Target, Curlin from Halomonas: MKTLMALGCIAFATGVSMTPTADAGDLHLESEFGQVSPSFVVNNLARTDQDGISHEANIFQSGQGQEALIVQRGYYNLAEIDQVGQQHDAAVLQAGGYLEASIAQSGYGHGATIEQRGVGKQASIVQSGVHGSASIMQVGSTRRAPVEVIQHSRGQAAIQVIQH
Starting binder: SEKLLVKDEDGNYLFEIEVDKKGNPTITLFDYDDKDDLFFLIKADNDEEKGILELKVKVKDKNGKIIKEVTLLIKKHN

Here is the predicted structure of the unmutated complex.
């Protein structure tokens, strides 16, 4: 049985209860990937997994069918996911320090991923319309220029940004 | 796939855009540990009904001034 904390939210689309001290892989989490408890009508899922020092994770979901995941390792990382509408998927993966990530999705059926490694990086994805897919991957070890992706889509579209 | 490579006025790479066969772009950013004063803004406006993706890549300085900008119209094919 894993120690996942912050069992994900129920279909009521609200923020996730989180502990700011993320030595918990325990957290926050009583559910690891899938909700531990079965969900017959739960349409929104939110999960955070924090390990290290002074991370901040905020998830806001309004609507149905949305999934959000924030994973933070290291120190002083900030992540925010804001989903409005339906069927959005978002993930923020941070490993390092002083990392900032923001995903905002509105409309229908968007997917977004931000992955950050190293120190001192900022990334933002904003999606509107329908069926957009966007990813930012910041993989270098040192500070880099901030990156923002703004995607408006009326149909299937994917964009990937890579920063070394 | 086609690649577009964009450089600053000194010949240093700023970014590269590669478009795959489906019309989906990958943007690779090159920045240097110099000033902490650049920002990369990527705007994508896709209309699948018309089969057109408008992609803009902008590089801004610390004051928000655009120092380089590229706009591509990418036509998707079946």

Everything here, structures and effects alike, comes from computation on modelled interfaces; no experiment has tested any of it.

## Candidate 1: three neighbors in strand 4

What if three adjacent hydrophobic residues are reshaped together, by p.Phe40Trp, p.Leu41Ile and p.Ile42Leu? In the parent, Phe40 packs on the target's Ala145 and Val147, Leu41 on its Glu148 and Ile150, and Ile42 on its Val149 and Val161.

Predicted binding is reduced. Trp40 keeps its predecessor's contacts, but Ile41 only grazes its two partners and Leu42 loses both valines. Perhaps the new side-chain shapes fit less well, though the trio cannot say which mutation matters most. The parent stays.

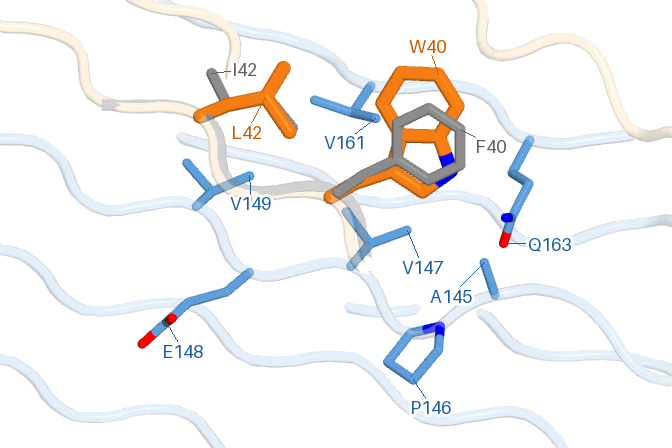
Close-up of p.Phe40Trp and p.Ile42Leu, with the old side chains gray, the new ones orange and target residues including Ala145, Val147, Val149 and Val161 blue. The close-ups each come from a single predicted structure, whose polar contacts are dashed; the text goes by what most predictions agree on, which may be fewer bonds.

## Candidate 2: an aromatic at position 42

Can the same strand position take a large ring, through p.Ile42Tyr alone? Ile42 packs on the target's Val149 and Val161, and its backbone pairs with Glu148 and Ile150.

The mutation is predicted to destabilize the complex, and by a large margin. The model no longer places the binder with confidence, so there are no new contacts to read. A likely reason is that Tyr is too big and too polar for a spot between two valines. The parent stays.

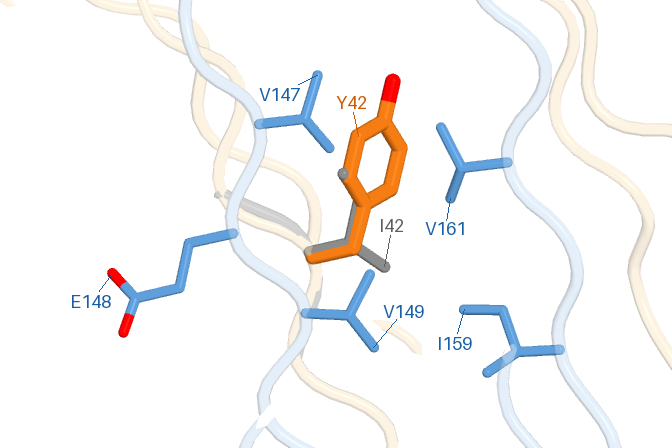
Close-up of p.Ile42Tyr near the target's Val147, Val149, Ile159 and Val161.

## Candidate 3: the loop near the C-terminus

Does the binder need the long, charged side chain of Lys76? This loop residue hydrogen-bonds through its side chain to the backbone of the target's Gln156. The mutation is p.Lys76Asn.

The candidate outperforms the parent in silico and becomes the new parent. Yet Asn76 makes no steady contact with the target, and Asn46 of the binder also loses a hydrogen bond to the backbone of Gly155. The contacts do not explain the gain.

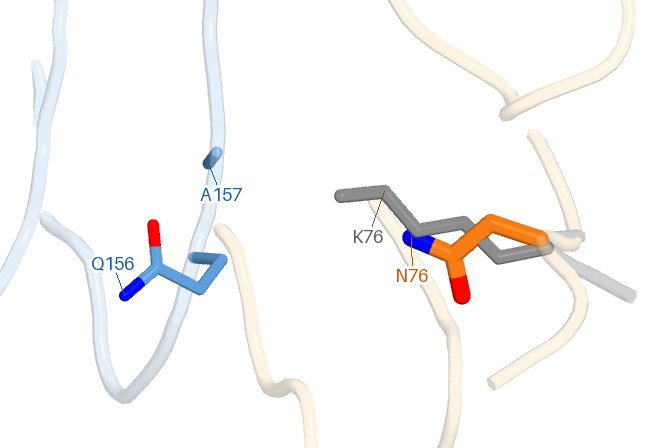
Close-up of p.Lys76Asn beside the target's Gln156 and Ala157.

## Candidate 4: reversing a charge at position 35

What does a charge swap do where the binder is not touching anything? Lys35 sits in a loop without steady target contact, and p.Lys35Glu turns its positive charge negative.

Predicted binding is essentially unchanged, so the parent stays. Glu35 does no more than brush the target's Ala145, and a side chain with so little contact before and after would be expected to matter little.

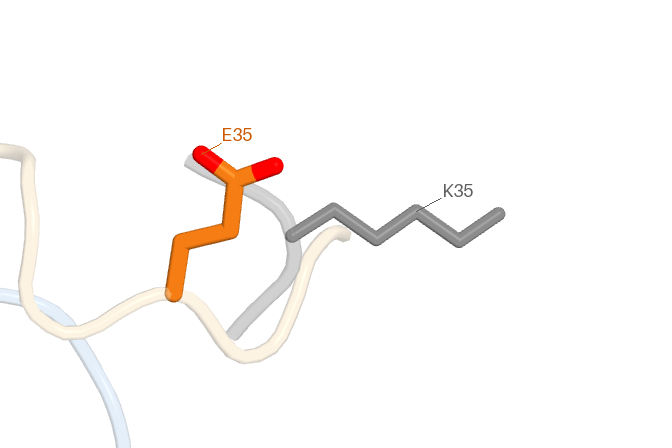
Close-up of p.Lys35Glu, where no target residue is close enough to be drawn.

## Candidate 5: a ring at the end of strand 4

Is a small polar residue or a broad aromatic one better at position 46? Asn46 hydrogen-bonds to the target's Ser153 and packs on Ser153 and Ala157, while its backbone pairs with His152 and Arg154. The mutation is p.Asn46Tyr.

By the score, the two are about level, and the parent stays. Tyr46 keeps the backbone pairing and spreads over Ser153, Gly155, Gln156 and Ala157, but the bond to Ser153 goes, as does one from the binder's Glu48 to the backbone of Gln156. Wider packing may simply offset the lost polar contacts.

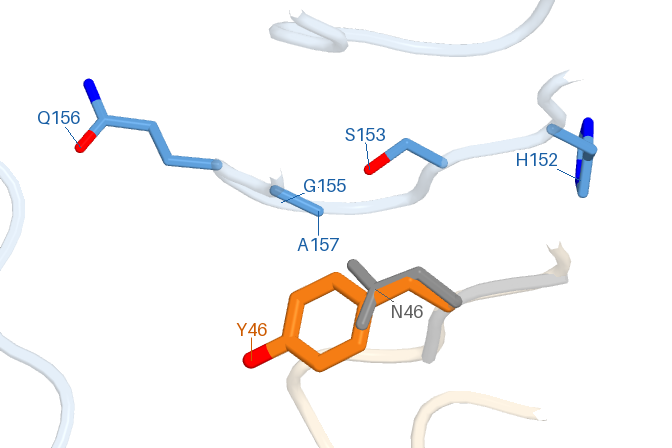
Close-up of p.Asn46Tyr with the target's His152, Ser153, Gly155, Gln156 and Ala157, the old binder laid onto the new pose.

## Candidate 6: the same ring with two companions

Does p.Asn46Tyr fare differently alongside p.Leu38Met and p.Lys43Thr? Leu38, in a loop, lightly touches the target's Ala145 and Pro146; Lys43, in strand 4, packs on Ile150; Asn46 has the contacts just described.

This candidate is superior by the score, and all three mutations carry forward. Tyr46 again covers Ser153 through Ala157, Thr43 still packs on Ile150, and Met38 touches as lightly as Leu38 did. Since Tyr46 alone changes little, the companions may contribute, but the contacts do not show how.

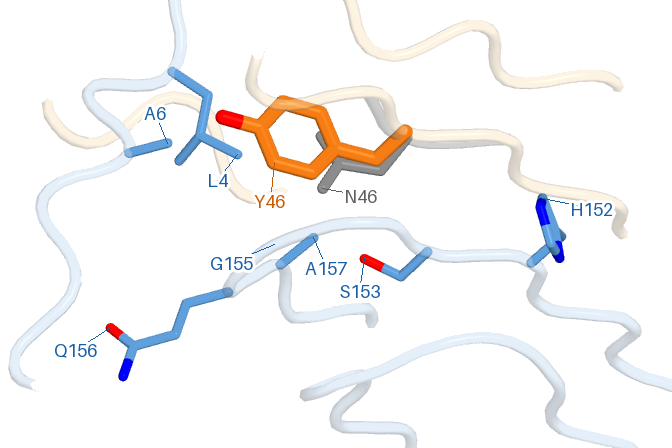
Close-up of p.Asn46Tyr, from the triple mutant, with target residues including His152, Ser153, Gln156 and Ala157, the old binder laid onto the new pose.

## Candidate 7: a ring at the edge

Could an aromatic residue find a new foothold from the loop at position 22? Lys22 has no steady contact with the target, and the mutation is p.Lys22Tyr.

Predicted binding stays where it was, and so does the parent. Tyr22 finds no steady contact either, which fits the flat result.

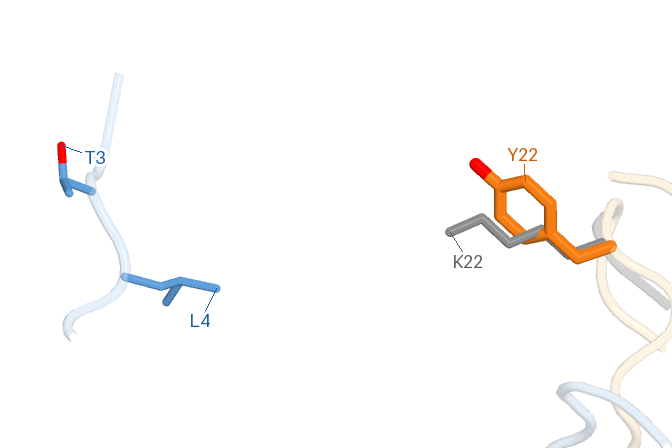
Close-up of p.Lys22Tyr, with the target's Thr3 and Leu4 drawn.

## Candidate 8: more bulk, one ring fewer

How much reshaping does strand 4 tolerate? Here p.Leu41Phe, p.Ala44Ile and p.Tyr46Ile come together. Leu41 packs on the target's Glu148 and Ile150, Ala44 pairs through its backbone with Ile150 and His152, and Tyr46 packs from Ser153 to Ala157.

The candidate underperforms badly in silico, and the parent stays. No reliable placement emerges, so the new contacts are unknown. Extra bulk at 41 and 44 or the missing ring at 46 could each be to blame; the set does not separate them.

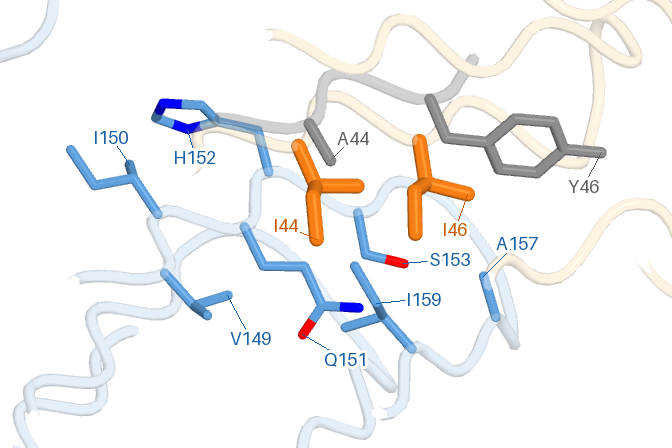
Close-up of p.Tyr46Ile and p.Ala44Ile with target residues including Ile150, His152, Ser153 and Ala157.

## Candidate 9: trading polar for greasy, and back

What if Asn24 becomes hydrophobic while two other sites become polar or neutral? The mutations are p.Asn24Val, p.Asp36Ser and p.Ile74Gln. Asn24, in strand 3, packs on the target's Ala158 and hydrogen-bonds to its backbone; Asp36, in a loop, lightly touches Arg144; Ile74, in strand 6, has no steady contact.

The trio is predicted to destabilize the complex strongly, and the parent stays. Val24 still packs on Ala158, but its side chain cannot form the hydrogen bond, a plausible part of the loss. Ser36 merely skims Arg143, and Gln74 touches nothing steadily. How the blame divides is unknown.

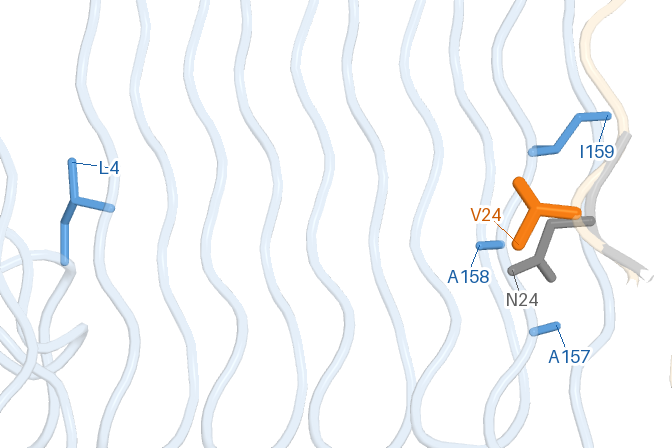
Close-up of p.Asn24Val with the target's Leu4, Ala157, Ala158 and Ile159.

## Candidate 10: a smaller, neutral residue at position 31

Can Thr stand in for Asp31? This loop residue packs on the target's Arg144 and hydrogen-bonds to Gln163 and to the backbone of Ala145. The mutation is p.Asp31Thr.

Predicted binding is greatly reduced, and the parent stays. Thr31 packs on Thr142, Ala145 and Gln163 instead, without either hydrogen bond, and elsewhere the binder's Ile42 loses its packing on Val161. Losing position 31's own contact with Arg144 may contribute, but the contacts hardly account for so large a drop.

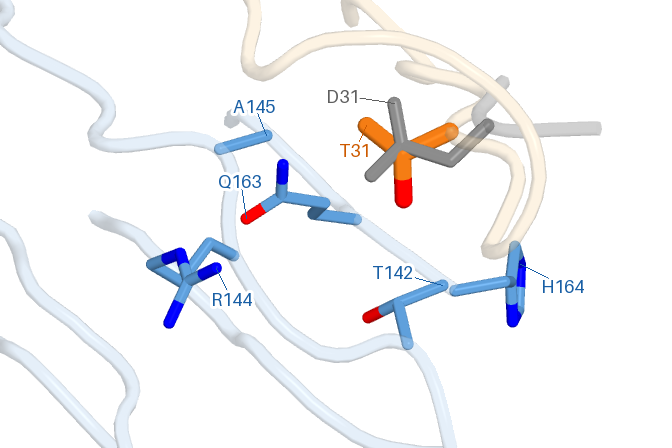
Close-up of p.Asp31Thr with the target's Thr142, Arg144, Ala145, Gln163 and His164.

## Candidate 11: a hydroxyl on the ring at 40

Does it matter whether the ring at position 40 carries a polar group? The mutations are p.Phe40Tyr, p.Lys35Glu and p.Met38Leu. Phe40 packs on the target's Ala145 and Val147, Met38 lightly touches Ala145 and Pro146, and Lys35 has no steady contact.

The score barely moves, and the parent stays. Tyr40 and Leu38 repeat the earlier contacts, while Glu35 just reaches Arg143. Keeping an aromatic ring at 40 probably preserves most of what that position offers.

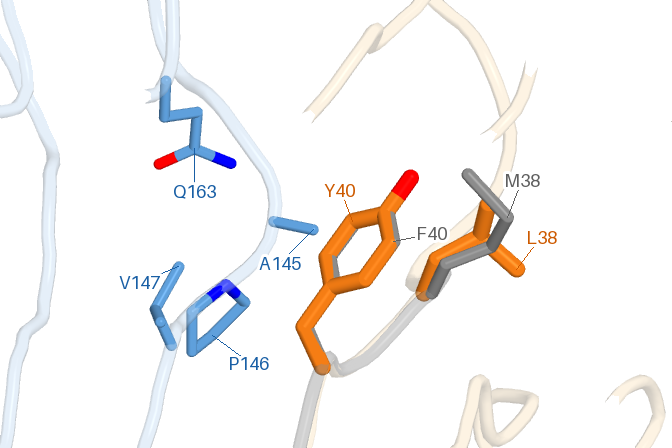
Close-up of p.Phe40Tyr and p.Met38Leu with the target's Ala145, Pro146, Val147 and Gln163.

## Candidate 12: proline at position 31

If Thr is one replacement for Asp31, what about a rigid, nonpolar one, p.Asp31Pro? The parent's Asp31 still packs on the target's Arg144 and bonds to Gln163 and the Ala145 backbone.

Predicted binding is unchanged, and the parent stays. Pro31 gives up both hydrogen bonds yet packs on Arg144 and His164, and the binder's Leu29 gains backbone pairing with His164. These gains may balance the losses.

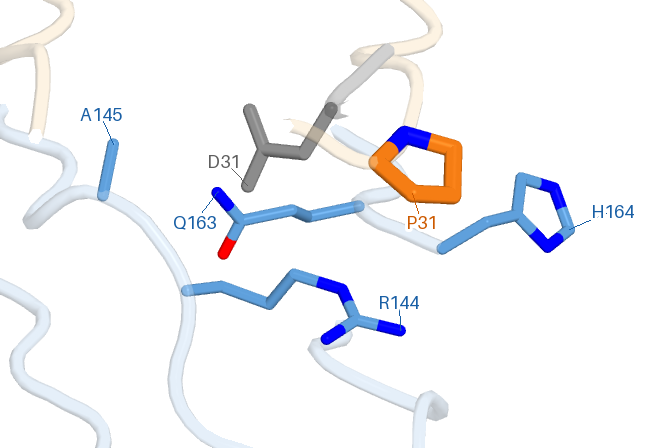
Close-up of p.Asp31Pro with the target's Arg144, Ala145, Gln163 and His164.

## Candidate 13: proline with two charged partners

What happens when p.Asp31Pro is joined by p.Lys35Glu and p.Asn76Lys? Asp31 has the contacts just named, while Lys35 and Asn76 have no steady ones.

The candidate is predicted to stabilize the complex relative to the parent, and all three mutations carry forward. Pro31 packs on the target's Arg144 and His164; Glu35 packs on Arg144, forms a salt bridge with it and hydrogen-bonds to the Ala145 backbone; Lys76 packs on Ala157. Opposite charges at Glu35 and Arg144 may help, but the trio does not isolate their effect.

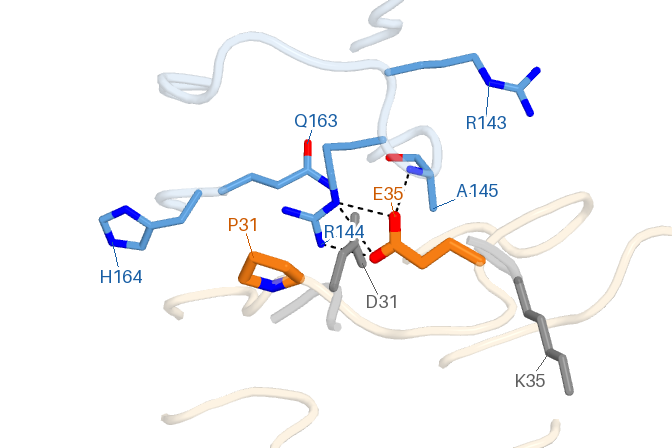
Close-up of p.Asp31Pro and p.Lys35Glu with the target's Arg143, Arg144, Ala145, Gln163 and His164.

## Candidate 14: removing the charge at 35

How much does that salt bridge count for? The mutation p.Glu35Gln keeps the side chain's size but drops its charge. Glu35 packs on the target's Arg144, pairs with its charge and bonds to the Ala145 backbone.

The two are about equal by the score, and the parent stays. Gln35 still packs on Arg144 but loses the salt bridge and the hydrogen bond. Contact with Arg144 may therefore matter more than charge here, as far as the prediction can tell.

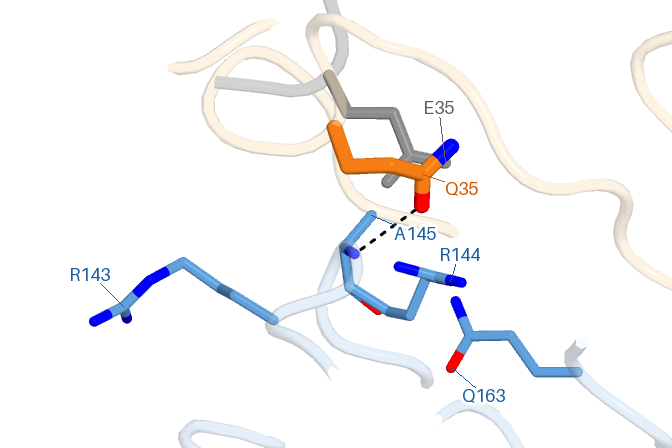
Close-up of p.Glu35Gln with the target's Arg143, Arg144, Ala145 and Gln163.

## Candidate 15: fewer rings in strand 4

Can flexible or branched side chains replace the rings at 39 and 40? The mutations are p.Phe39Ile, p.Phe40Met and, in strand 5, p.Leu55Phe. Phe39 packs on the target's Pro146, Phe40 on Ala145 and Val147, and Leu55 lightly touches Ile159.

The candidate is inferior by the score, and the parent stays. The whole binder shifts. Ile39 packs on Pro146 and Glu148 and Phe55 on Ile159, but Met40 keeps only Val147, perhaps because it lacks the broad ring. With three mutations and a shifted pose, the cause stays open.

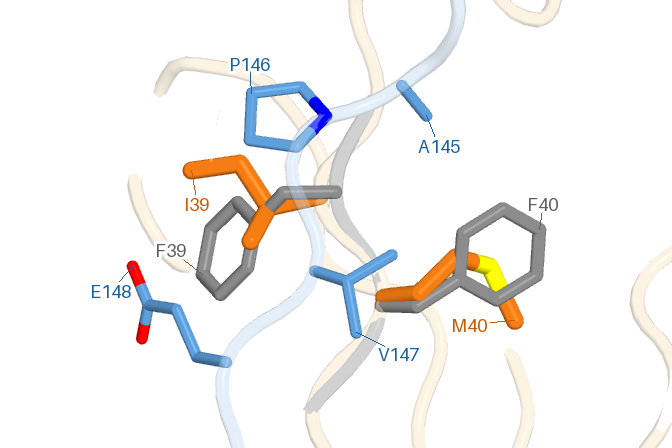
Close-up of p.Phe40Met and p.Phe39Ile with the target's Ala145, Pro146, Val147 and Glu148, the old binder laid onto the new pose.

## Candidate 16: a ring kept, an acid lengthened

Does Tyr at position 40 behave differently on the newer parent? It comes with p.Asp37Glu and p.Met38Leu, as p.Phe40Tyr. Phe40 packs on the target's Ala145 and Val147, Met38 touches Ala145 and Pro146 lightly, and Asp37 has no steady contact.

Predicted binding is again level, and the parent stays. All three sites keep the contacts they had, which suits so small a chemical change.

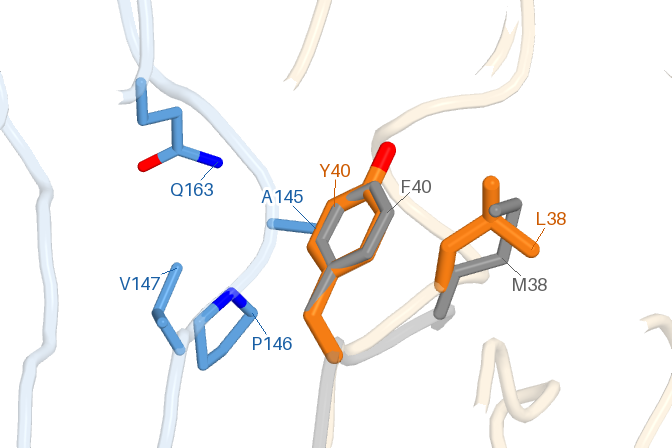
Close-up of p.Phe40Tyr and p.Met38Leu with the target's Ala145, Pro146, Val147 and Gln163.

## What this target wants from a binder

The best design overall is the parent set by candidate 13. It differs from the start by p.Asp31Pro, p.Lys35Glu, p.Leu38Met, p.Lys43Thr and p.Asn46Tyr, with position 76 back to Lys, and its predicted binding is far better.

Final binder: SEKLLVKDEDGNYLFEIEVDKKGNPTITLFPYDDEDDMFFLITADYDEEKGILELKVKVKDKNGKIIKEVTLLIKKHN

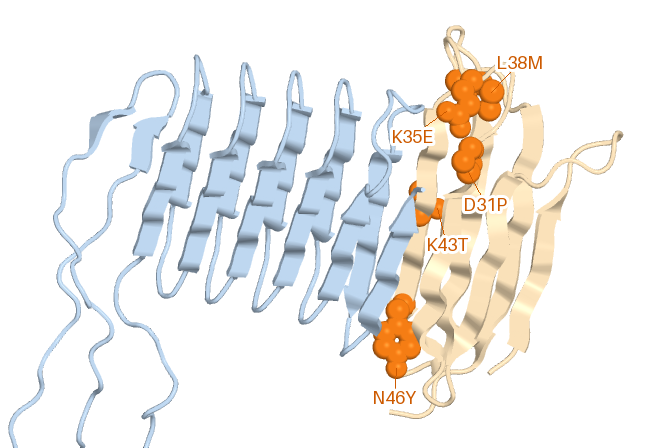
The whole final complex, target pale blue and binder pale orange, with the side chains that differ from the start shown as orange spheres.

What does the target ask for? The predictions favor two binder strands, 3 and 4, paired along its backbone, with hydrophobic side chains between them and the target. Position 42 is the clearest case: Ile sits against Val149 and Val161, Tyr is strongly disfavored, and Leu appears only in a weaker trio. At 40 an aromatic ring is the safer choice: Phe and Tyr score alike, while Trp and Met occur only in weaker combinations.

At 46, Tyr matches Asn alone and belongs to a better trio; Ile there appears only in a failed set. At 24, Asn is worth keeping, though the evidence against Val is shared with two other mutations. Near Arg144, Pro31 is tolerated and Thr31 is not, while Glu and Gln at 35 score alike, so a salt bridge there looks optional. Position 76 remains unsettled, since Asn helps alone and Lys returns within a better trio.

What is best avoided, then, is a large polar ring at 42, Thr at 31, and several simultaneous changes to the strand 4 residues that face the target.